# Reshaping a nanobody against a DUF3224 protein

The surface this nanobody covers is made mostly of β-strands, with loops alongside, and mixes hydrophobic side chains with polar groups. It belongs to a bacterial DUF3224 domain-containing protein. All structures and binding changes described here are predictions of a computational model, not experimental observations.

Target sequence: MHAHATGSFSISMTPATAPQRAGRTSLGRVLLEKVYAGDLVATAKGEMLNAVTDTQGAAGYVAMEAITGVLEGREGSFVAQHAGTMADGRQQLTIVIVPHSGTGQLTGISGTLAIRIENGQHFYDIDYSLPE

Starting nanobody: QLQLVESGGGLVQPGGSLRLSCEASGFTSGIDIMGWYRQAPGKQRELVAFISSDGTINYADSVKGRFTISRDNAKNTVYLQMNSLRPEDTAIYYCAKFVRLDLGSIIVFKQYWGKGTPVTVSS

The predicted pose of the binder on its target:
């Protein structure tokens, strides 16, 4: 089956290691924790690697987050993989559910996530599929 | 322009106390994390403690119960009270500031570092 879920989340981020540099670019590792509300009621834990350049508005990141909770009445967990860049006012952001990461009633889940930020509030959209 | 300036380091005997200060200047208000890292000779820089702008605090296990981090947002200053100092606390202590940047839907932290203040714990 194929479905769409939407809602909001809060995020807490904590630097995990001392920074590194590649020339004028800062590299960092950040621990993240999220609380999802709406169609997905869940908590998440994960890590982000980011690269922040000396050019204003130019940065990139990758992340993995393990999400545990209830998605539209189905209890389980799954992993979301993030890859994103920003430069010249243009954003590219891809968030996919890691294949075979689903557990419980979310076993076999696949799909993508999108993030919107409005007035400092974080919203998500999940397009997902489950077997049967 | 943008600066983090540490002070309060020095030589102290085991069991003694020091209070480190880090004044941040030139930064605009925003969501940030400030804290302290340390680097002993021949070792990697490691977290000591940090405090978020919302007051959330984290300590490394090795300093819990002995060190206290605090911040004064009006003075843009973070403090580290170090009690019951041990020889293994000997290191250069660096102030750090991590500024949250929201670049569209992408959230990253920009990092700023002080030059460090040496702390030596020796009899």
């Amino acid at each position: 089956m194929h479905a769409h879920a939407t809602g909001s989340f809060s995020i807490s981020m904590t630097p995990a290691t001392a920074p590194q540099r590649a020339g004028r670019t800062s590299l960092g590792r950040v621990l993240l924790e999220k609380v999802y509300a709406g169609d997905l009621v869940a908590t998440a834990k994960g890590e982000m690697l980011n690269a922040v350049t000396d050019t204003q508005g130019a940065a990139g990141y990758v992340a993995m987050e393990a999400i545990t909770g209830v998605l539209e009445g189905r209890e389980g967990s799954f992993v979301a993989q993030h890859a994103g860049t920003m430069a010249d006012g243009r954003q590219q952001l891809t968030i996919v559910i890691v294949p075979h990461s689903g557990t419980g009633q979310l076993t076999g889940i696949s799909g993508t996530l999108a993030i919107r930020i409005e007035n400092g509030q974080h919203f998500y959209d999940i397009d997902y599929s489950l077997p049967e | 322009q943008l600066q983090l300036v540490e002070s309060g380091g020095g030589l102290v005997q085991p069991g003694g106390s020091l209070r480190l200060s880090c004044e941040a200047s030139g930064f605009t208000s925003g969501i940030d994390i400030m804290g302290w890292y340390r680097q002993a000779p021949g070792k990697q820089r490691e977290l000591v403690a940090f405090i978020s702008s919302d007051g959330t605090i984290n300590y490394a296990d090795s300093v819990k119960g002995r060190f206290t981090i605090s911040r004064d947002n009006a003075k843009n200053t973070v403090y580290l009270q170090m009690n019951s100092l041990r020889p293994e606390d000997t290191a250069i202590y660096y102030c750090a500031k991590f500024v949250r940047l929201d670049l569209g839907s992408i959230i990253v932290f920009k990092q700023y570092w002080g030059k460090g203040t040496p702390v030596t714990v020796s009899s």

Each trial makes substitutions in the reference, the best design so far, and is compared with it.

## L103S+Q111D

What happens when L103S+Q111D changes CDR3, the binder's third recognition loop?

The modelled interface improves, and the pair enters the reference. Binder Leu103 rests against target Gly57 and Met86; serine keeps the Met86 contact and adds hydrogen bonding to target Gln91. Binder Asp111 stays against target Pro19, as glutamine does, while its carboxylate forms a salt bridge with target Arg21 and it hydrogen-bonds to Ser26. Nearby, binder Gly104 gains a backbone bond to target Ile117, and binder Ser105 loses its bond to target Ile115. Better polar pairing may explain the gain, but neither substitution is tested alone.

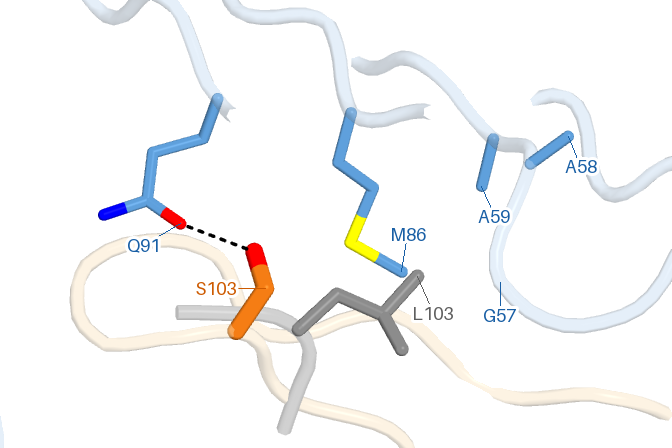
L103S near target Gly57, Met86 and Gln91, with the old side chain gray, the new one orange and target residues blue. Here and below, any dashes link polar atoms that lie close in one sampled model; the text counts only contacts that most of the models share.

## F98V+V108H

How does the design respond to F98V+V108H?

It ranks far lower, and the reference stands. Binder Phe98 lies against target Pro15 and Pro19, and binder Val108 fits among target Asn50, Val52 and Ala59. The variant cannot be placed reliably, so its contacts are unknown. Removing a ring from the prolines or crowding the valine's site could each be responsible.

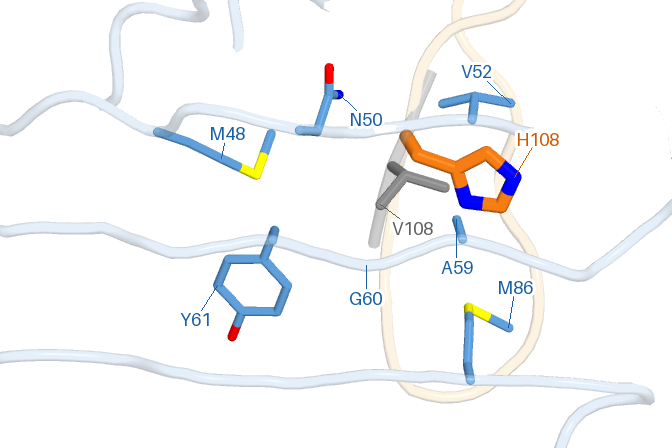
V108H among target Asn50, Val52, Ala59 and Tyr61.

## I106Q+I107Y

What does I106Q+I107Y do to these neighbouring isoleucine sites?

It brings a predicted loss and is set aside. Binder Ile106 contacts target Tyr61, Gly84, Thr85, Met86 and Leu93. Glutamine gives up Leu93 but hydrogen-bonds to target Thr85, Gln91 and Gln92. At binder position 107, tyrosine keeps target Met13 and trades Ile117 and His122 for Ile11 and Ile115. The new bonds may not repay the cost of burying a polar amide, though the tyrosine could also contribute.

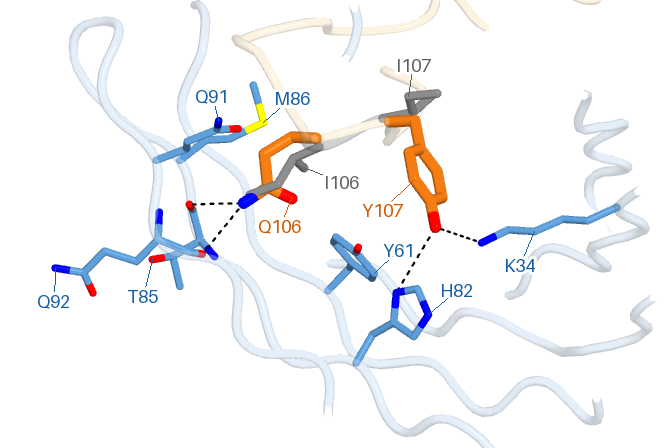
I106Q+I107Y with target Tyr61, Thr85, Met86, Gln91 and Gln92.

## I106R

How does I106R fare on its own?

The variant is a far poorer predicted binder and is dropped. No dependable arrangement of the complex emerges. Isoleucine sits in largely nonpolar surroundings that include target Tyr61, Met86 and Leu93, which probably accommodate a long, charged side chain badly.

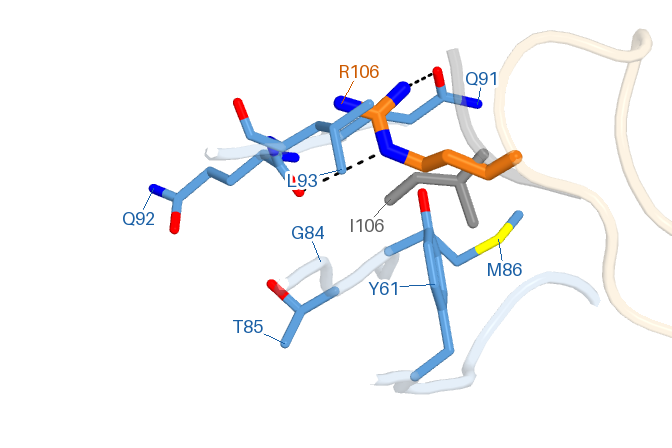
I106R beside target Tyr61, Gly84, Met86 and Leu93.

## R100L+I107W

What follows from R100L+I107W?

The modelled interface deteriorates, so neither substitution is kept. Binder Arg100 hydrogen-bonds to target His122, whereas leucine has no polar side-chain group and finds no lasting partner. Binder Trp107 retains the isoleucine's contacts with target Met13, Ile117 and His122 and also reaches Phe9. The lost bond or the tryptophan's bulk may outweigh that extra reach.

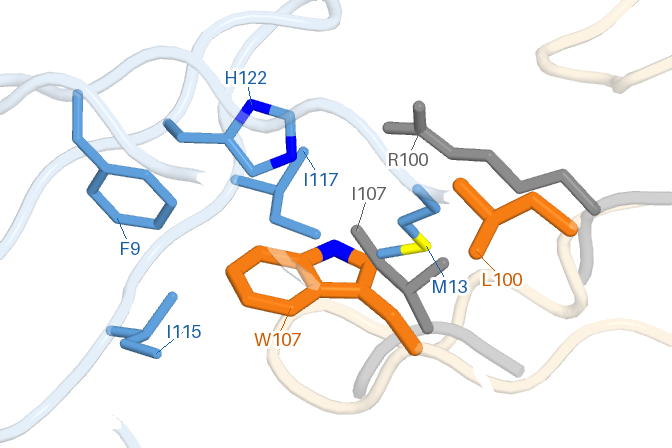
R100L+I107W with target Phe9, Met13, Ile117 and His122.

## F98T+D102E

Where does F98T+D102E leave the design?

It ranks far below the reference, which is retained. The variant's position on the target is uncertain. Threonine cannot offer target Pro15 and Pro19 the broad face of binder Phe98, and glutamate lengthens binder Asp102, which touches target Ile117. Losing the ring is again a plausible cause, but it is not isolated.

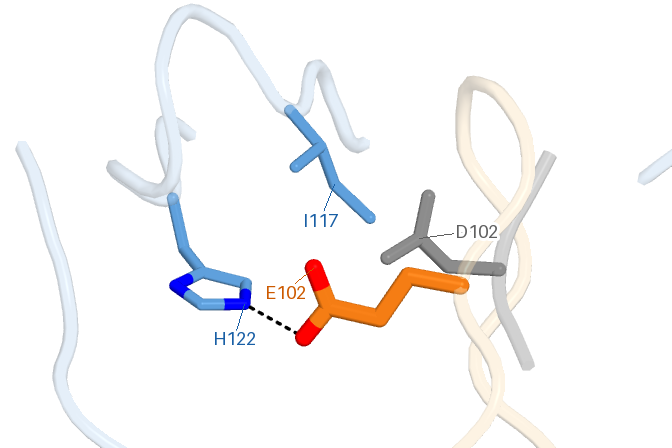
D102E next to target Ile117 and His122.

## V108S

What is the effect of V108S alone?

It is predicted to destabilize the complex greatly, and valine stays. With serine there is no trustworthy structure to inspect. Binder Val108 nestles against target Asn50, Val52 and Ala59. Since both the smaller serine and the larger histidine appear in much poorer variants, this site seems to favor a compact nonpolar group.

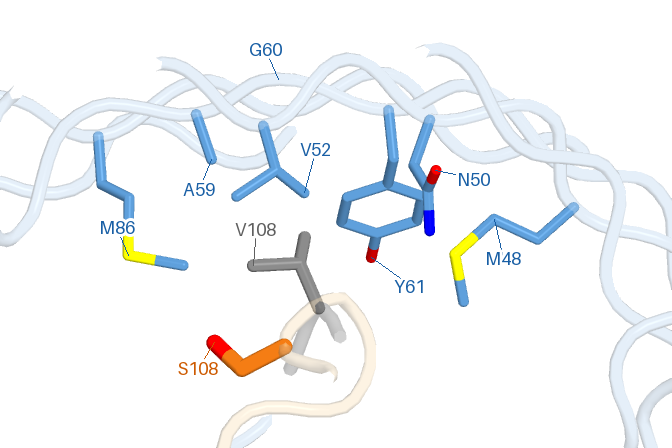
V108S among target Met48, Asn50, Val52 and Ala59.

## F98S+S103I

How does F98S+S103I compare with the reference?

It gives a large predicted loss and is discarded. Its binding geometry is unresolved, but serine removes the ring that covers target Pro15 and Pro19, while isoleucine removes the hydroxyl of binder Ser103 beside target Gln91. Each variant lacking binder Phe98 has fared badly, always alongside another substitution.

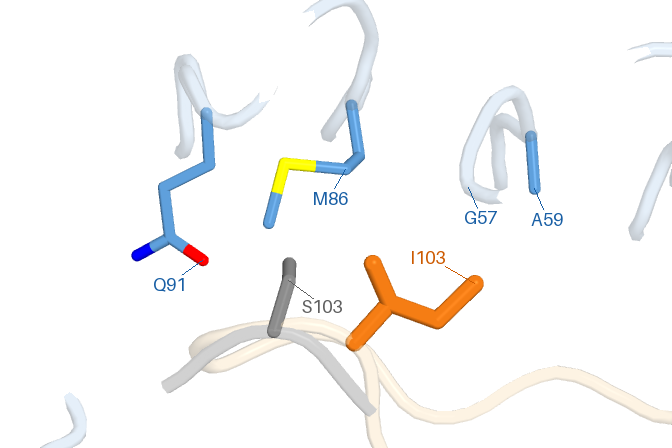
S103I near target Gly57, Ala59, Met86 and Gln91.

## I106H

What happens when I106H puts a polar ring in place of isoleucine?

The modelled interface deteriorates sharply, leaving the reference unchanged. The variant settles into no convincing placement. As with arginine, the likely difficulty is polarity where isoleucine offers plain hydrocarbon to target Tyr61, Met86 and Leu93.

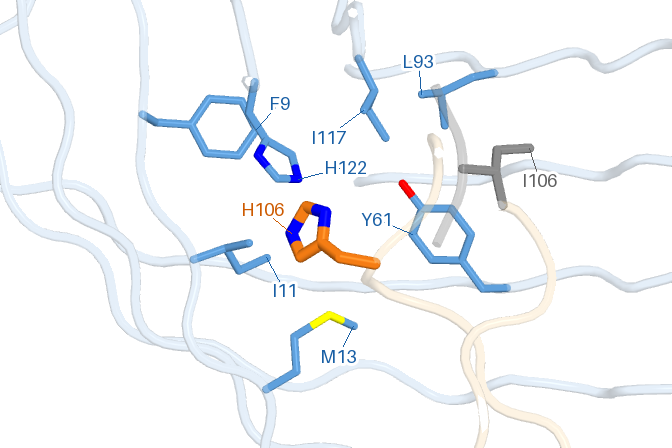
I106H, overlaid on the reference's pose, with target Met13, Tyr61, Leu93 and Ile117.

## I106F+I107S

What comes of I106F+I107S, which enlarges one side chain and shrinks the next?

The result is a better predicted binder and becomes the reference. Binder Phe106 keeps target Tyr61, Gly84, Thr85 and Met86, though not Leu93. Binder Ser107 touches only target Met13, giving up Ile117 and His122, and binder Ser103 loses hydrogen bonding to target Gln91. These contacts do not explain the gain. A nonpolar ring may fill the site better, perhaps helped by a smaller neighbour.

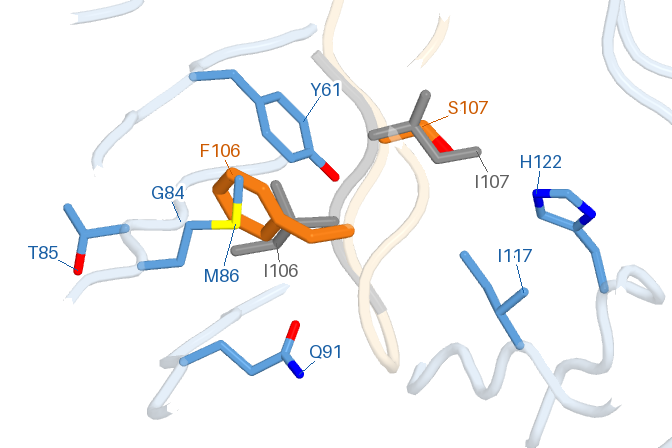
I106F+I107S with target Tyr61, Gly84, Met86, Ile117 and His122.

## D102P+S103R

How does the loop take D102P+S103R?

The predicted loss is large, and the pair is not carried forward. In the reference, binder Asp102 only grazes target Ile117 and binder Ser103 leans on target Met86; the variant's contacts cannot be read reliably. Proline restricts the backbone and might distort the loop, although this trial cannot separate it from the arginine.

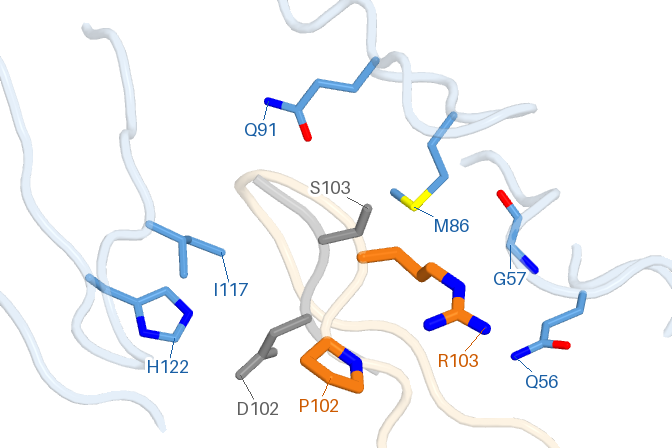
D102P+S103R near target Met86, Gln91, Ile117 and His122.

## F109L

What does F109L change?

It yields a large predicted gain and joins the reference. Binder Phe109 contacts target Met13, Pro15 and Val30. Leucine keeps Met13 and Val30, exchanges Pro15 for Thr14, and hydrogen-bonds through its backbone to target Asn50. Binder Ile33 also comes against target Thr14. The smaller, still hydrophobic side chain probably lets the loop seat more closely on the strands.

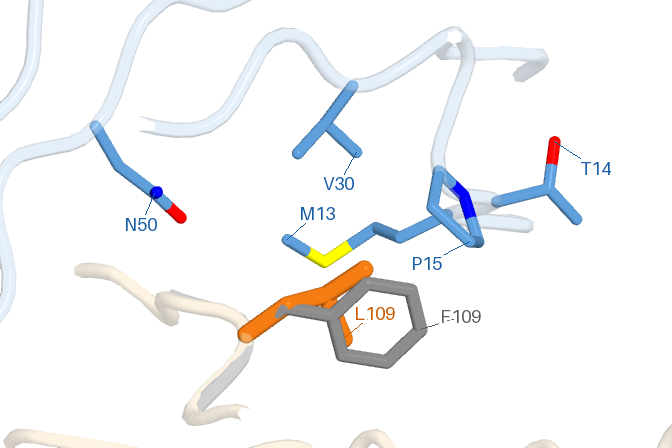
F109L among target Met13, Thr14, Pro15, Val30 and Asn50.

## R100K+S107D

How does R100K+S107D affect the complex?

The pair is predicted to destabilize it, so the reference holds. Binder Lys100 stays against target Met13 but lacks the arginine's hydrogen bond to the backbone of target Ile11. Binder Asp107 keeps Met13 and adds a bond to target His122. Elsewhere, binder Ile33 and Leu109 lose target Thr14, and binder Val108 loses target Met48. That loosening may cost more than the new contacts return.

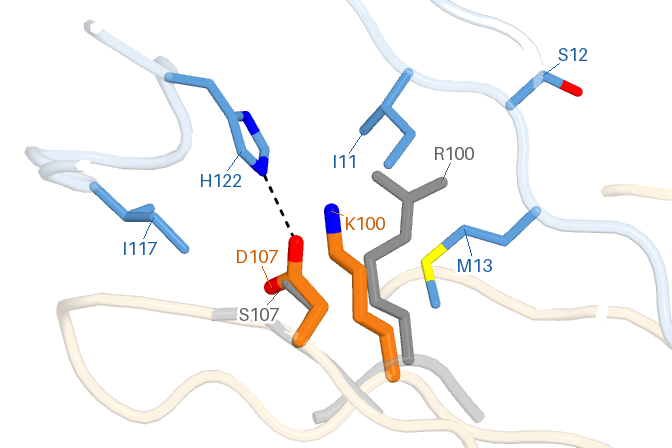
R100K+S107D with target Ile11, Met13 and His122.

## S103R

What does S103R do without an accompanying substitution?

It ranks about the same, and serine remains. Binder Arg103 trades contact with target Met86 for a bond from its backbone to target Gln91, while binder Ser105 picks up target Gln91 and Ile115. This tolerance points toward proline as the problem in D102P+S103R, though the reference has since changed.

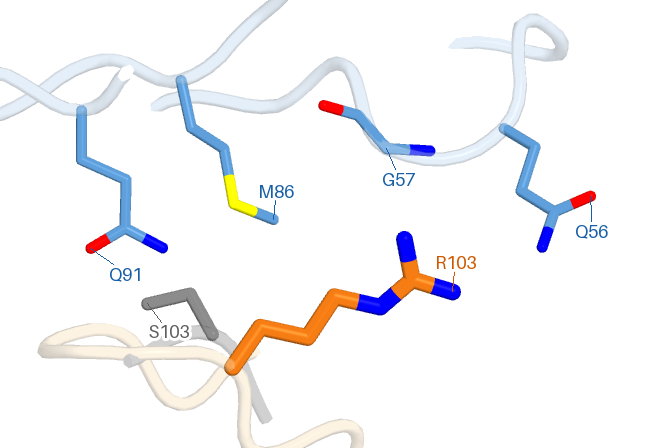
S103R beside target Gln56, Gly57, Met86 and Gln91.

## F50L+R100E

What results when F50L+R100E trims a CDR2 side chain and reverses a CDR3 charge?

Predicted binding is essentially unchanged, and the pair is not adopted. Binder position 50 shifts from target Thr14 to Pro15. Binder Glu100 loses the bond to target Ile11 but still touches Met13. Other contacts rearrange, with binder Val108 exchanging target Met48 for Tyr61. A positive charge at position 100 therefore seems dispensable, at least in this pairing.

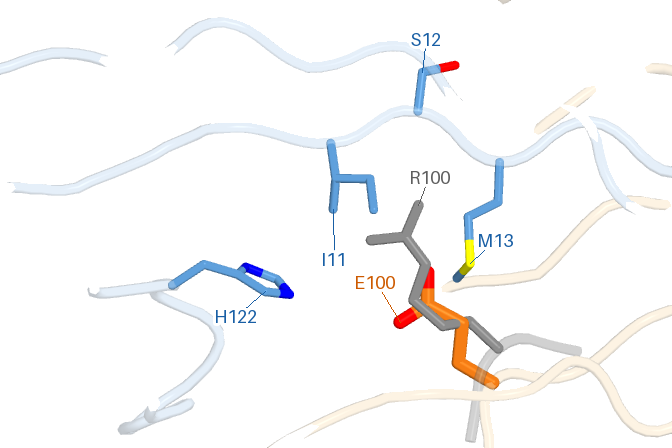
R100E near target Ile11, Ser12, Met13 and His122.

## G104L+F106M

How does G104L+F106M turn out?

The modelled interface holds roughly level, and the reference is kept. Binder Leu104 preserves the glycine's backbone bond to target Ile117 and adds contact with target Gln91. Binder Met106 meets target Tyr61, Gly84, Thr85 and Met86, just as phenylalanine does, suggesting that hydrophobic character matters more here than an aromatic ring.

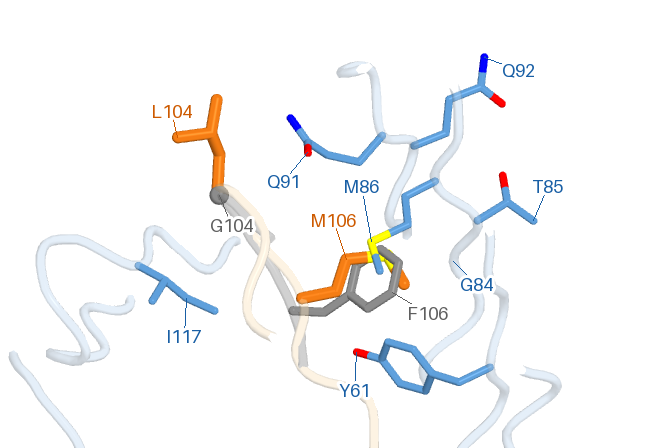
G104L+F106M with target Tyr61, Met86, Gln91 and Ile117.

## S103Y

What is the outcome of S103Y?

There is no clear predicted gain or loss, so serine stays. Binder Tyr103 keeps target Met86 and extends to Ala59, and binder Ser105 gains hydrogen bonding to target Gln91. The position apparently has room for a large side chain without rewarding it.

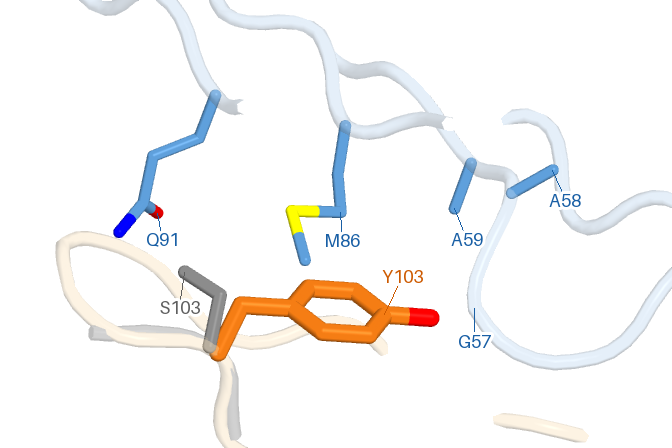
S103Y beside target Ala59, Met86 and Gln91.

## The resulting design

The best design overall carries L103S+I106F+I107S+F109L+Q111D and is a far better predicted binder than the starting nanobody, with a confidently modelled interface.

Final sequence: QLQLVESGGGLVQPGGSLRLSCEASGFTSGIDIMGWYRQAPGKQRELVAFISSDGTINYADSVKGRFTISRDNAKNTVYLQMNSLRPEDTAIYYCAKFVRLDSGSFSVLKDYWGKGTPVTVSS

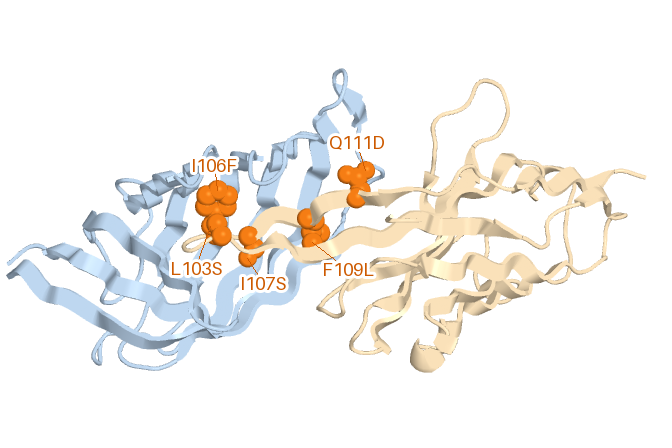
The whole final complex, with the target pale blue, the binder pale orange and side chains that differ from the start as orange spheres.

## What this target wants from a binder

The predictions favor a well-fitted hydrophobic core in CDR3. Binder position 106 suits a nonpolar side chain, such as phenylalanine or methionine, against target Tyr61 and Met86. Binder position 108 suits valine beside target Val52 and Ala59. At binder position 109, leucine against target Met13 and Val30 gives the only gain traced to a single substitution. Binder Phe98 over target Pro15 and Pro19 also looks worth keeping, though that evidence comes from paired substitutions.

Around this core, the favored design has a backbone bond from binder Gly104 to target Ile117, a small serine at binder position 107, and binder Asp111 bonded to target Ser26. In that setting, binder position 103 accepts serine, arginine or tyrosine about equally.

The predictions argue against polar or charged residues at binder positions 106 and 108 and, less certainly, against small residues at 98, bulky aromatics at 107 and proline at 102. Added hydrogen bonds alone are a poor guide, since several variants gain them without ranking higher.